User: The target is a MazG nucleotide pyrophosphohydrolase family protein from Rhizobiaceae: MSTISLRDLAAPECEALLEKLALTLERNADWAATEGDDELEALMRVVGSGILSVAHDLAAADIFLVEDVAARAVSLITTFHVKYPHYPIGPNLH

The starting antibody Fv, numbered sequentially along each chain, is: VH: QITLKESGPTLVKPTQTLTLTCTVSGFSVSTRFLHWIRQPPGKALEWLGVIFGTGSASYNAAFMSRLTITKDNSKNQVVLTMNNMDPVDTATYYCARKRGGPSSSFYWGQGTLVTVSS VL: DIQMTQSPSSLSASVGDRVTITCKASQDIDAFLAWYQQKPGKAPKLLIYDASNRATGVPDRFSGSGYGTDFTFTISSLQPEDIATYFCQQDDDLPFTFGQGTKLEIK

A model of the two together, with the target as the first chain:
């Protein structure tokens, strides 16, 4: 588990991390779509969109909101990899 | 089937603004991400930026002072605008979708060569 | 930015030879690496995704391996139609970055 809190990151580093989570969710949503898993696909795209809104308006964001959307993203990425462990990349948790 | 087609001028004079349009079918730009990438002749590919489904964009820092990526959801089009063109910006410009699933990576348009010359 | 260092920059080999190209990432990119083939005047063609998986329709002679920072692309038995430039791309983090390419020629 990471020992670094989002609160310890400078704004550009936090934005980059959130964008990376959103890109990971978009990739995994495409995988879910090929499996016909419409519910997981939709959840990952919605969370990814929410993360991007926070990432691109960090000055207005509550730190608790930032951490909450990141935790939701990590949870969905983990759920995806548990459900579809046969894909070539393990959990992409950063 | 995903189709990406770049269109716009093939010759631009120095200092002018380049505008390229990517026309997309097979997915919606309102909910998916679209990237712009270029390749100067004989050189490595350079990632320029991405427009997200939300309409916000992220840019390569090397280009962000003169680069804007926008979209028109109703036309399913993405537009690249690059100000103050210089001969070193001569390149083939691609729009691309980064796709998950089997063959996960960029799905490229055919590209359009833009020459910057007097 | 993640720098991708590719070697060699050019390579000359005979039909039937085993060809190996390497990429090194400046930081850990897990397996988020793709290998492309590009012929003159054409868009890049994906050969290997996620470091080791062949894309649809890609012949068995093409393979990839690696994890973390060190990646290898192999053509097990070079064919005449394999004349091209090959390059890697990391897709772990923005900005996405590309190797400088390896120009492959047949002796």
């Amino acid at each position: 588990m990471s020992t670094i809190s989002l609160r310890d990151l400078a704004a550009p580093e936090c934005e980059a991390l959130l964008e990376k989570l959103a890109l990971t969710l978009e990739r995994n949503a495409d995988w879910a779509a090929t499996e016909g898993d419409d519910e997981l696909e939709a959840l990952m795209r919605v969370v990814g969109s929410g993360i991007l809104s926070v990432a691109h308006d960090l000055a207005a964001a509550d730190i608790f909101l930032v951490e909450d959307v990141a935790a939701r993203a990590v949870s969905l990425i983990t759920t995806f990899h548990v459900k579809y462990p046969h894909y070539p990349i393990g959990p992409n948790l950063h | 089937q995903i189709t990406l087609k770049e269109s716009g001028p093939t010759l631009v004079k120095p200092t002018q603004t380049l505008t390229l349009t990517c026309t997309v079918s097979g997915f919606s730009v309102s909910t998916r991400f679209l990237h712009w990438i270029r390749q100067p002749p004989g050189k490595a590919l350079e990632w320029l930026g991405v427009i997200f489904g939300t309409g916000s964009a992220s840019y390569n820092a090397a280009f962000m002072s003169r680069l804007t990526i926008t979209k028109d959801n109703s036309k399913n089009q993405v537009v690249l605008t690059m100000n103050n063109m210089d001969p070193v910006d001569t390149a083939t410009y691609y729009c691309a979708r980064k796709r998950g699933g089997p063959s996960s990576s960029f799905y490229w348009g055919q590209g359009t060569l833009v020459t910057v010359s007097s | 930015d993640i720098q991708m260092t590719q070697s060699p920059s050019s390579l000359s080999a005979s039909v039937g030879d085993r060809v190996t190209i390497t990429c090194k990432a400046s930081q850990d990119i897990d397996a988020f690496l793709a290998w492309y083939q590009q012929k003159p005047g054409k868009a890049p063609k994906l050969l290997i995704y996620d470091a080791s998986n062949r894309a649809t329709g890609v012949p068995d002679r093409f393979s990839g391996s690696g994890y973390g920072t060190d990646f290898t692309f192999t053509i097990s038995s070079l064919q005449p139609e394999d004349i091209a430039t090959y390059f890697c791309q990391q897709d772990d983090d923005l900005p996405f970055t590309f190797g400088q390419g390896t120009k492959l020629e047949i002796k």

Reply: All structures here are modelled, so every effect on binding is a prediction rather than a measurement.

User: With the start as the reference, is heavy-chain G100R a tighter or looser binder?

Reply: Looser, by prediction. Gly100 in CDR-H3 hydrogen-bonds through its backbone to target Asp30, which arginine only grazes. Salt bridges from heavy-chain Arg32 and Arg97 to target Glu41 and Asp30 also disappear. The loop may need glycine's small size or flexibility.

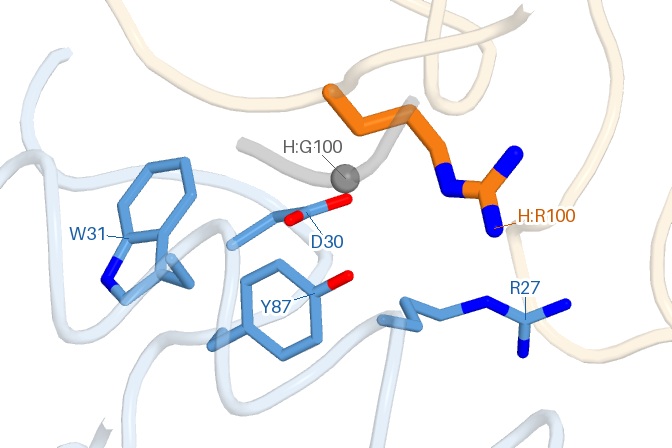
Heavy-chain G100R, with the old residue gray, the new one orange, and target Arg27, Asp30, Trp31 and Tyr87 blue. Here and below, any dashes link polar atoms that lie close in one sampled model; the description keeps to bonds found in a majority of the models.

User: I'm considering ordering heavy-chain F52L. Does it bind better or worse?

Reply: Far worse; predicted binding drops sharply. Phe52 in CDR-H2 lies against target Glu19, Leu52 and His56. With leucine, the antibody cannot be placed reliably, so a need for the broad ring is only an inference.

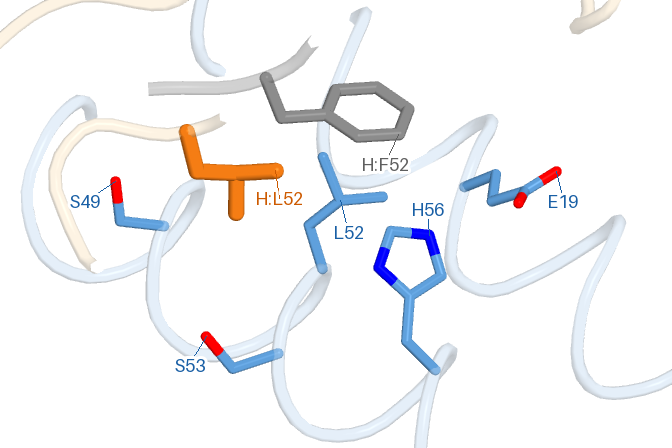
Heavy-chain F52L with target Glu19, Leu52 and His56.

User: Is complex formation favoured or disfavoured by heavy-chain P102Y?

Reply: Disfavoured, as modelled. Neither residue holds a steady target contact at this CDR-H3 position, but the antibody shifts: heavy-chain Arg32 loses target Glu41 and its packing against Arg45, and heavy-chain Thr54 leaves target Ser49. Proline's rigidity may shape the loop.

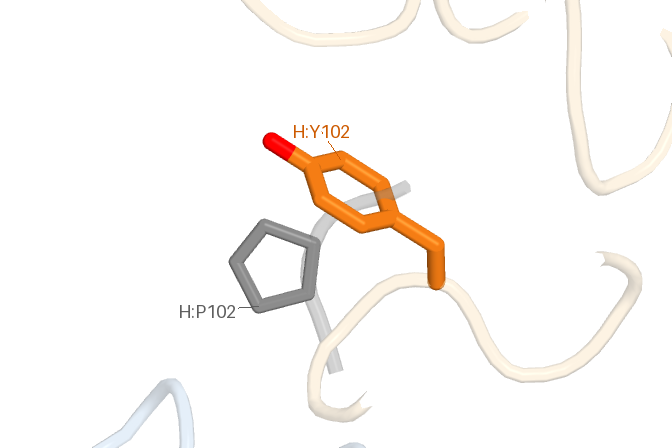
Heavy-chain P102Y, with the old binder overlaid on the new pose.

User: Is light-chain Y49W stronger or weaker than the reference?

Reply: Neither; it is predicted to be about on par. Neither ring steadily touches the target from this framework position, and the start remains the reference.

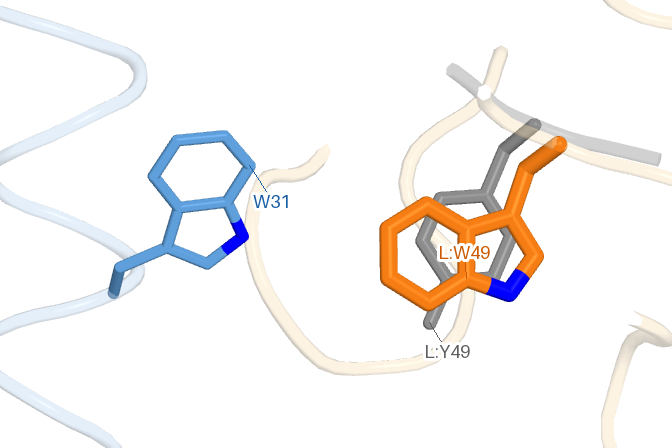
Light-chain Y49W with target Trp31.

User: Will heavy-chain S56H let the antibody engage more strongly?

Reply: Yes, more strongly in the prediction. Ser56 in CDR-H2 hydrogen-bonds to target His56. The longer histidine still rests against that residue but bonds to target Glu15, while heavy-chain Thr54 takes over the bond to target His56. Heavy-chain Arg32 switches its salt bridge from target Glu41 to Glu26. These gains apparently outweigh lost contacts with target Ser49 and Glu19, and this variant becomes the reference.

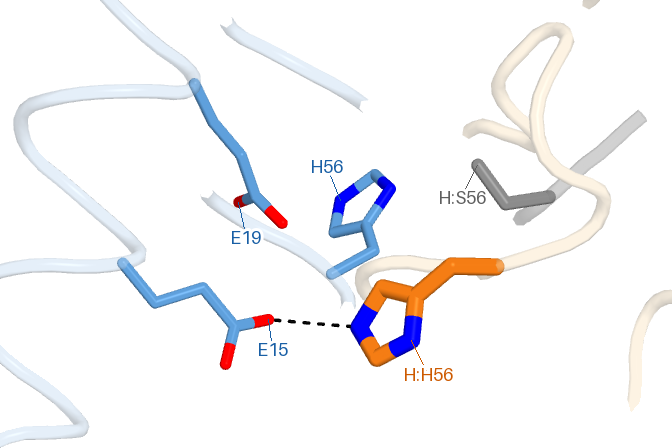
Heavy-chain S56H with target Glu15, Glu19 and His56.

User: Does heavy-chain K98L make binding tighter or looser?

Reply: Tighter, as computed, so it carries forward. Lys98 in CDR-H3 only brushes target Asp30, and leucine has no steady contact, suggesting an indirect benefit. The antibody repositions, bringing heavy-chain Thr54 against target Ser49 and letting heavy-chain His56 bond to target Glu19 and touch Ala55. Heavy-chain Arg32 loses its salt bridge, and heavy-chain Phe52 some packing.

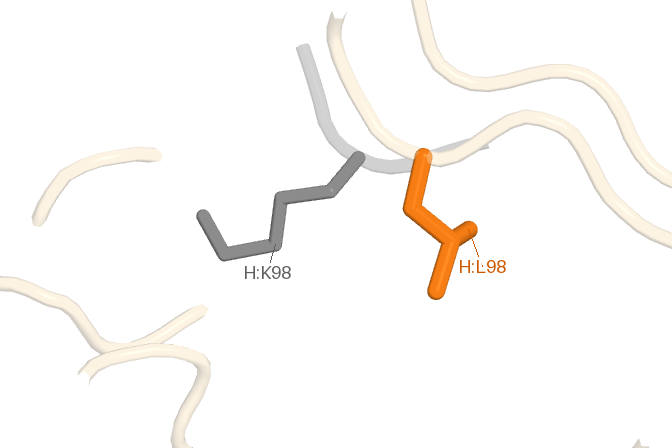
Heavy-chain K98L in close-up.

User: Would heavy-chain F33L bind better or worse if I ordered it?

Reply: Worse; expected binding drops. Phe33 in CDR-H1 spans target Leu23, Glu26 and Leu52. Leucine reaches only Glu26, probably leaving a hydrophobic patch less well covered.

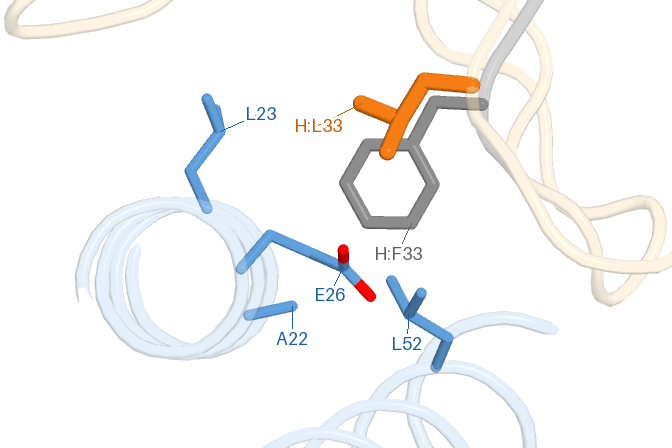
Heavy-chain F33L with target Ala22, Leu23, Glu26 and Leu52.

User: Does heavy-chain F33I favour or disfavour the complex?

Reply: It disfavours it, by prediction. Isoleucine likewise keeps only target Glu26, and hydrogen bonds to target Glu15, Asp30 and Tyr87 vanish elsewhere. Hydrophobicity without the ring's reach seems insufficient.

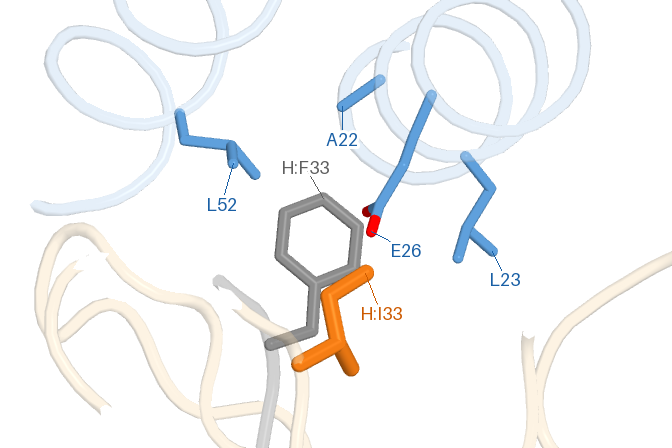
Heavy-chain F33I with target Ala22, Leu23, Glu26 and Leu52.

User: Is heavy-chain F52Y a stronger or weaker binder?

Reply: Neither; modelled binding is about level, and the reference stays. Tyrosine keeps target Leu52 and trades Glu19 for target His56, while heavy-chain His56 loses some contacts. Set beside leucine's result, this suggests that the aromatic ring matters.

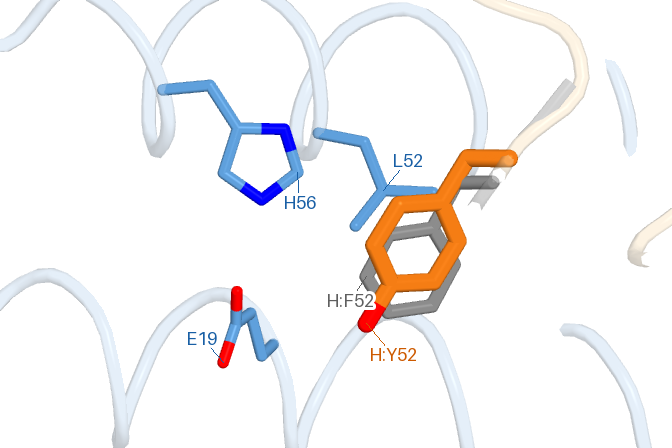
Heavy-chain F52Y with target Glu19, Leu52 and His56.

User: On the current reference, will heavy-chain G100R strengthen engagement?

Reply: No, it is predicted to engage less strongly. The backbone bond to target Asp30 again fades to a glancing touch. Light-chain Tyr67 gains packing against target Gly90, but light-chain Asp50 and Phe96 lose theirs against target Tyr87 and Leu23.

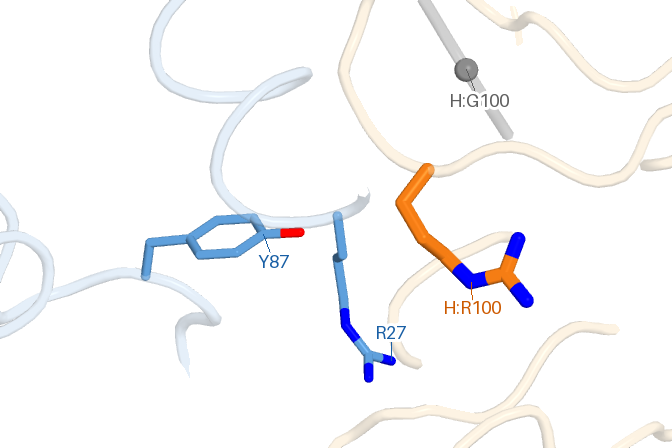
Heavy-chain G100R with target Arg27 and Tyr87, the old binder overlaid on the new pose.

User: Is light-chain D50T tighter or looser than the reference?

Reply: Looser, as modelled. Asp50 in CDR-L2 hydrogen-bonds to target Tyr87 and sits against it and Pro88. Threonine retains only Pro88, bonding to its backbone, as light-chain Asn53 now does. That apparently cannot offset losing Tyr87 and the contact between light-chain Phe96 and target Leu23.

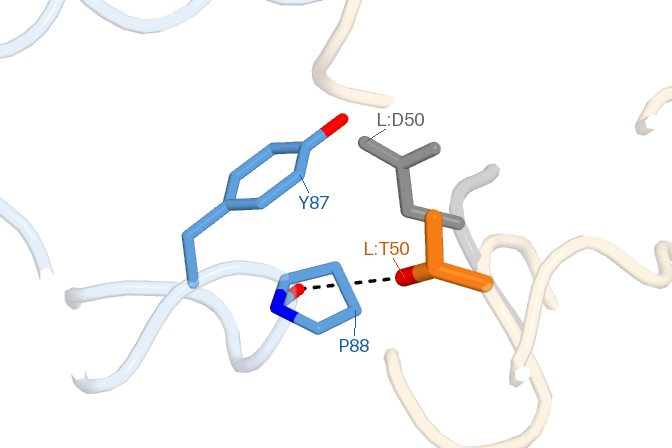
Light-chain D50T with target Tyr87 and Pro88.

User: Before I order light-chain F32D, does it bind better or worse?

Reply: Worse; computed binding falls. Phe32 in CDR-L1 nestles against target Arg27, Tyr87 and Pro88. Aspartate scarcely reaches Arg27 despite their opposite charges, and the antibody shifts, losing hydrogen bonds to target Asp30 and Tyr87 while gaining some heavy-chain contacts. Packing surface seems more useful here than charge.

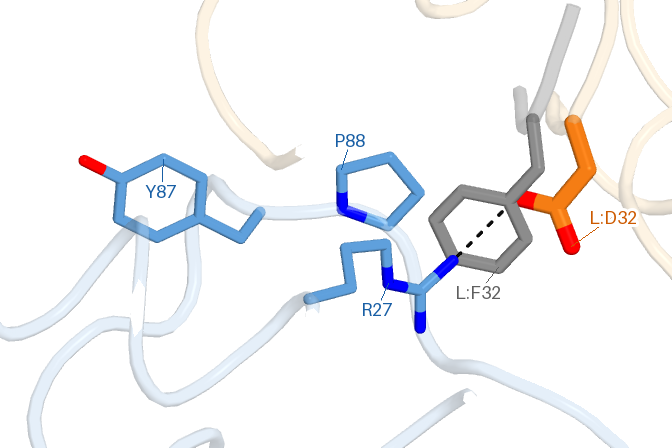
Light-chain F32D with target Arg27, Tyr87 and Pro88.

User: Is complex formation favoured or disfavoured by heavy-chain H56Q?

Reply: Neither; predicted formation is essentially unaffected, so histidine stays. Glutamine still leans on target His56 but gives up the bonds to target Glu15 and Glu19. The contacts do not explain why that costs so little.

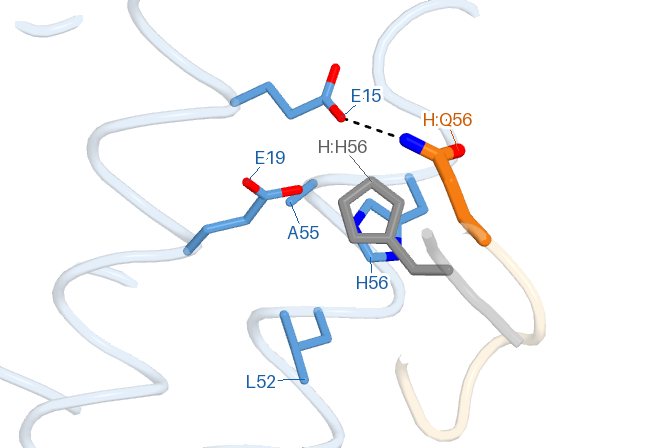
Heavy-chain H56Q with target Glu15, Glu19, Ala55 and His56.

User: Is the heavy-chain G53D variant stronger or weaker?

Reply: Stronger, by prediction, and it becomes the reference. Gly53 in CDR-H2 has no steady target contact, whereas aspartate hydrogen-bonds to target Ser49, plausibly because a carboxylate is a good acceptor. Heavy-chain Arg32 and Arg99 also gain packing against target Arg45 and Glu26, respectively.

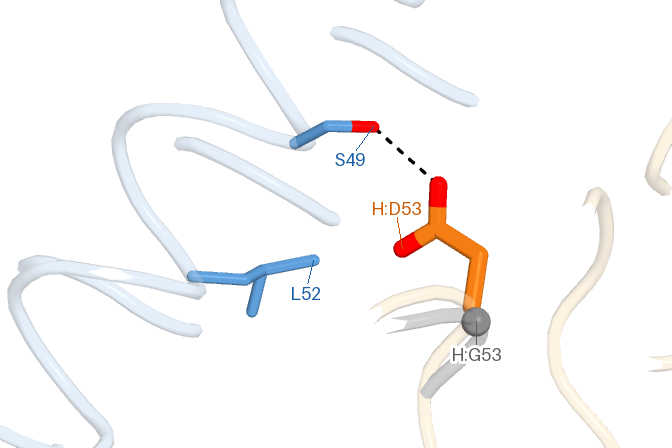
Heavy-chain G53D with target Ser49 and Leu52.

User: Will heavy-chain G55T make the antibody engage more strongly?

Reply: No, less strongly, as computed. Both residues merely skim target His56, but neighbouring heavy-chain Asp53 and Thr54 lose target Ser49, and heavy-chain Arg99 approaches the like-charged target Arg27. Glycine may permit a CDR-H2 turn that branched threonine strains.

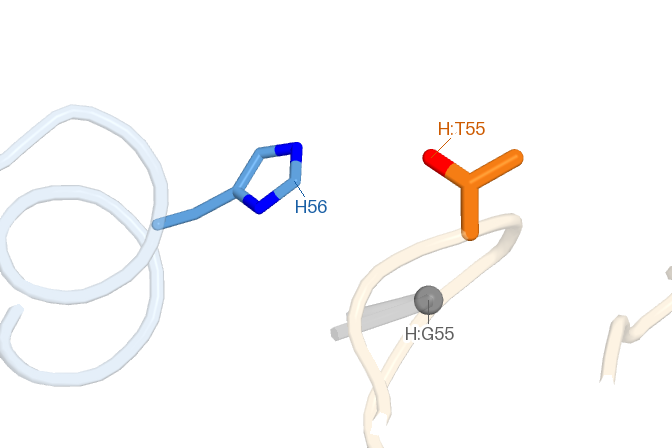
Heavy-chain G55T with target His56, the old binder overlaid on the new pose.

User: Does light-chain D92Q bind more tightly or more loosely?

Reply: Neither; expected affinity roughly matches the reference, which stands. Asp92 in CDR-L3 forms a salt bridge with target Lys20. Glutamine instead bonds through its backbone to target Arg27, perhaps an even trade.

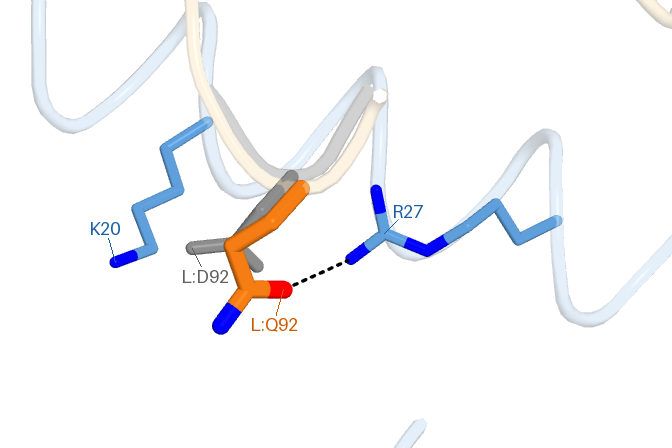
Light-chain D92Q with target Lys20 and Arg27.

User: As a candidate to order, is light-chain S52D better or worse?

Reply: Neither; it is predicted to be about the same and is not kept. Ser52 in CDR-L2 brushes target Gly90 and Pro91, and aspartate touches Pro88 and Gly90 just as faintly.

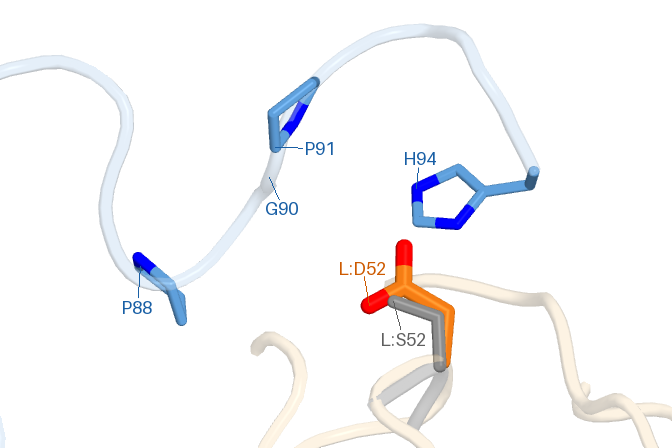
Light-chain S52D with target Pro88, Gly90, Pro91 and His94.

User: Does heavy-chain L98Y favour or disfavour complex formation?

Reply: It strongly disfavours it in the prediction. Leu98 now just grazes target Glu26, whereas tyrosine presses against target Arg27. The antibody moves and, despite new contacts elsewhere, heavy-chain Asp53 and Thr54 lose target Ser49, and heavy-chain His56 its bond to target Glu19. The bulky ring may lever CDR-H2 out of position.

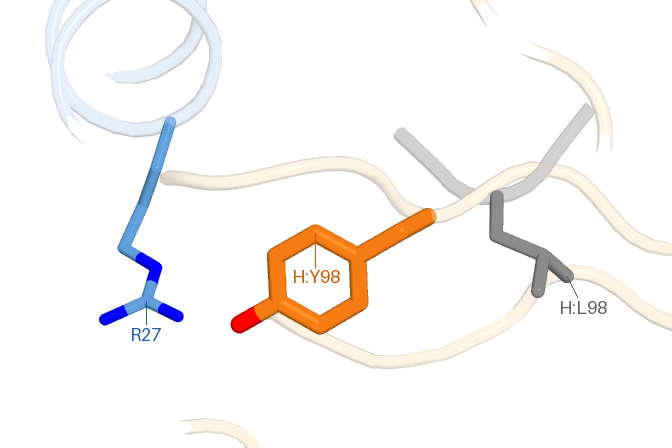
Heavy-chain L98Y with target Arg27.

User: Which variant ranks best overall?

Reply: Heavy-chain G53D/S56H/K98L, predicted to bind far better than the start, with a confidently modelled interface: VH: QITLKESGPTLVKPTQTLTLTCTVSGFSVSTRFLHWIRQPPGKALEWLGVIFDTGHASYNAAFMSRLTITKDNSKNQVVLTMNNMDPVDTATYYCARLRGGPSSSFYWGQGTLVTVSS VL: DIQMTQSPSSLSASVGDRVTITCKASQDIDAFLAWYQQKPGKAPKLLIYDASNRATGVPDRFSGSGYGTDFTFTISSLQPEDIATYFCQQDDDLPFTFGQGTKLEIK

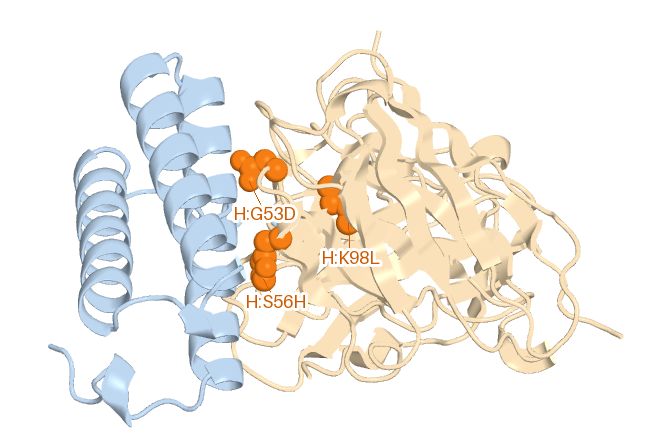
The final complex, with the target pale blue, the antibody pale orange and side chains differing from the start as orange spheres.

User: What does this target want from a binder?

Reply: The predictions favour aromatic rings at heavy-chain 33 and 52, against the target helices around Glu19, Glu26 and Leu52, and at light-chain 32, against target Arg27 and Pro88. Polar partners surround them: heavy-chain Asp53 for target Ser49, histidine or glutamine at heavy-chain 56 beside target His56, and light-chain Asp50 for target Tyr87. They also favour heavy-chain Gly55, Leu98, Gly100 and Pro102, probably for loop shape and placement, with Gly100 offering its backbone to target Asp30.

Light-chain 49, 52 and 92 tolerate the replacements tried, without predicted gain. The changes to avoid are swapping the interface rings for aliphatic or small charged residues, replacing those loop glycines with larger ones, and putting tyrosine at heavy-chain 98 or 102.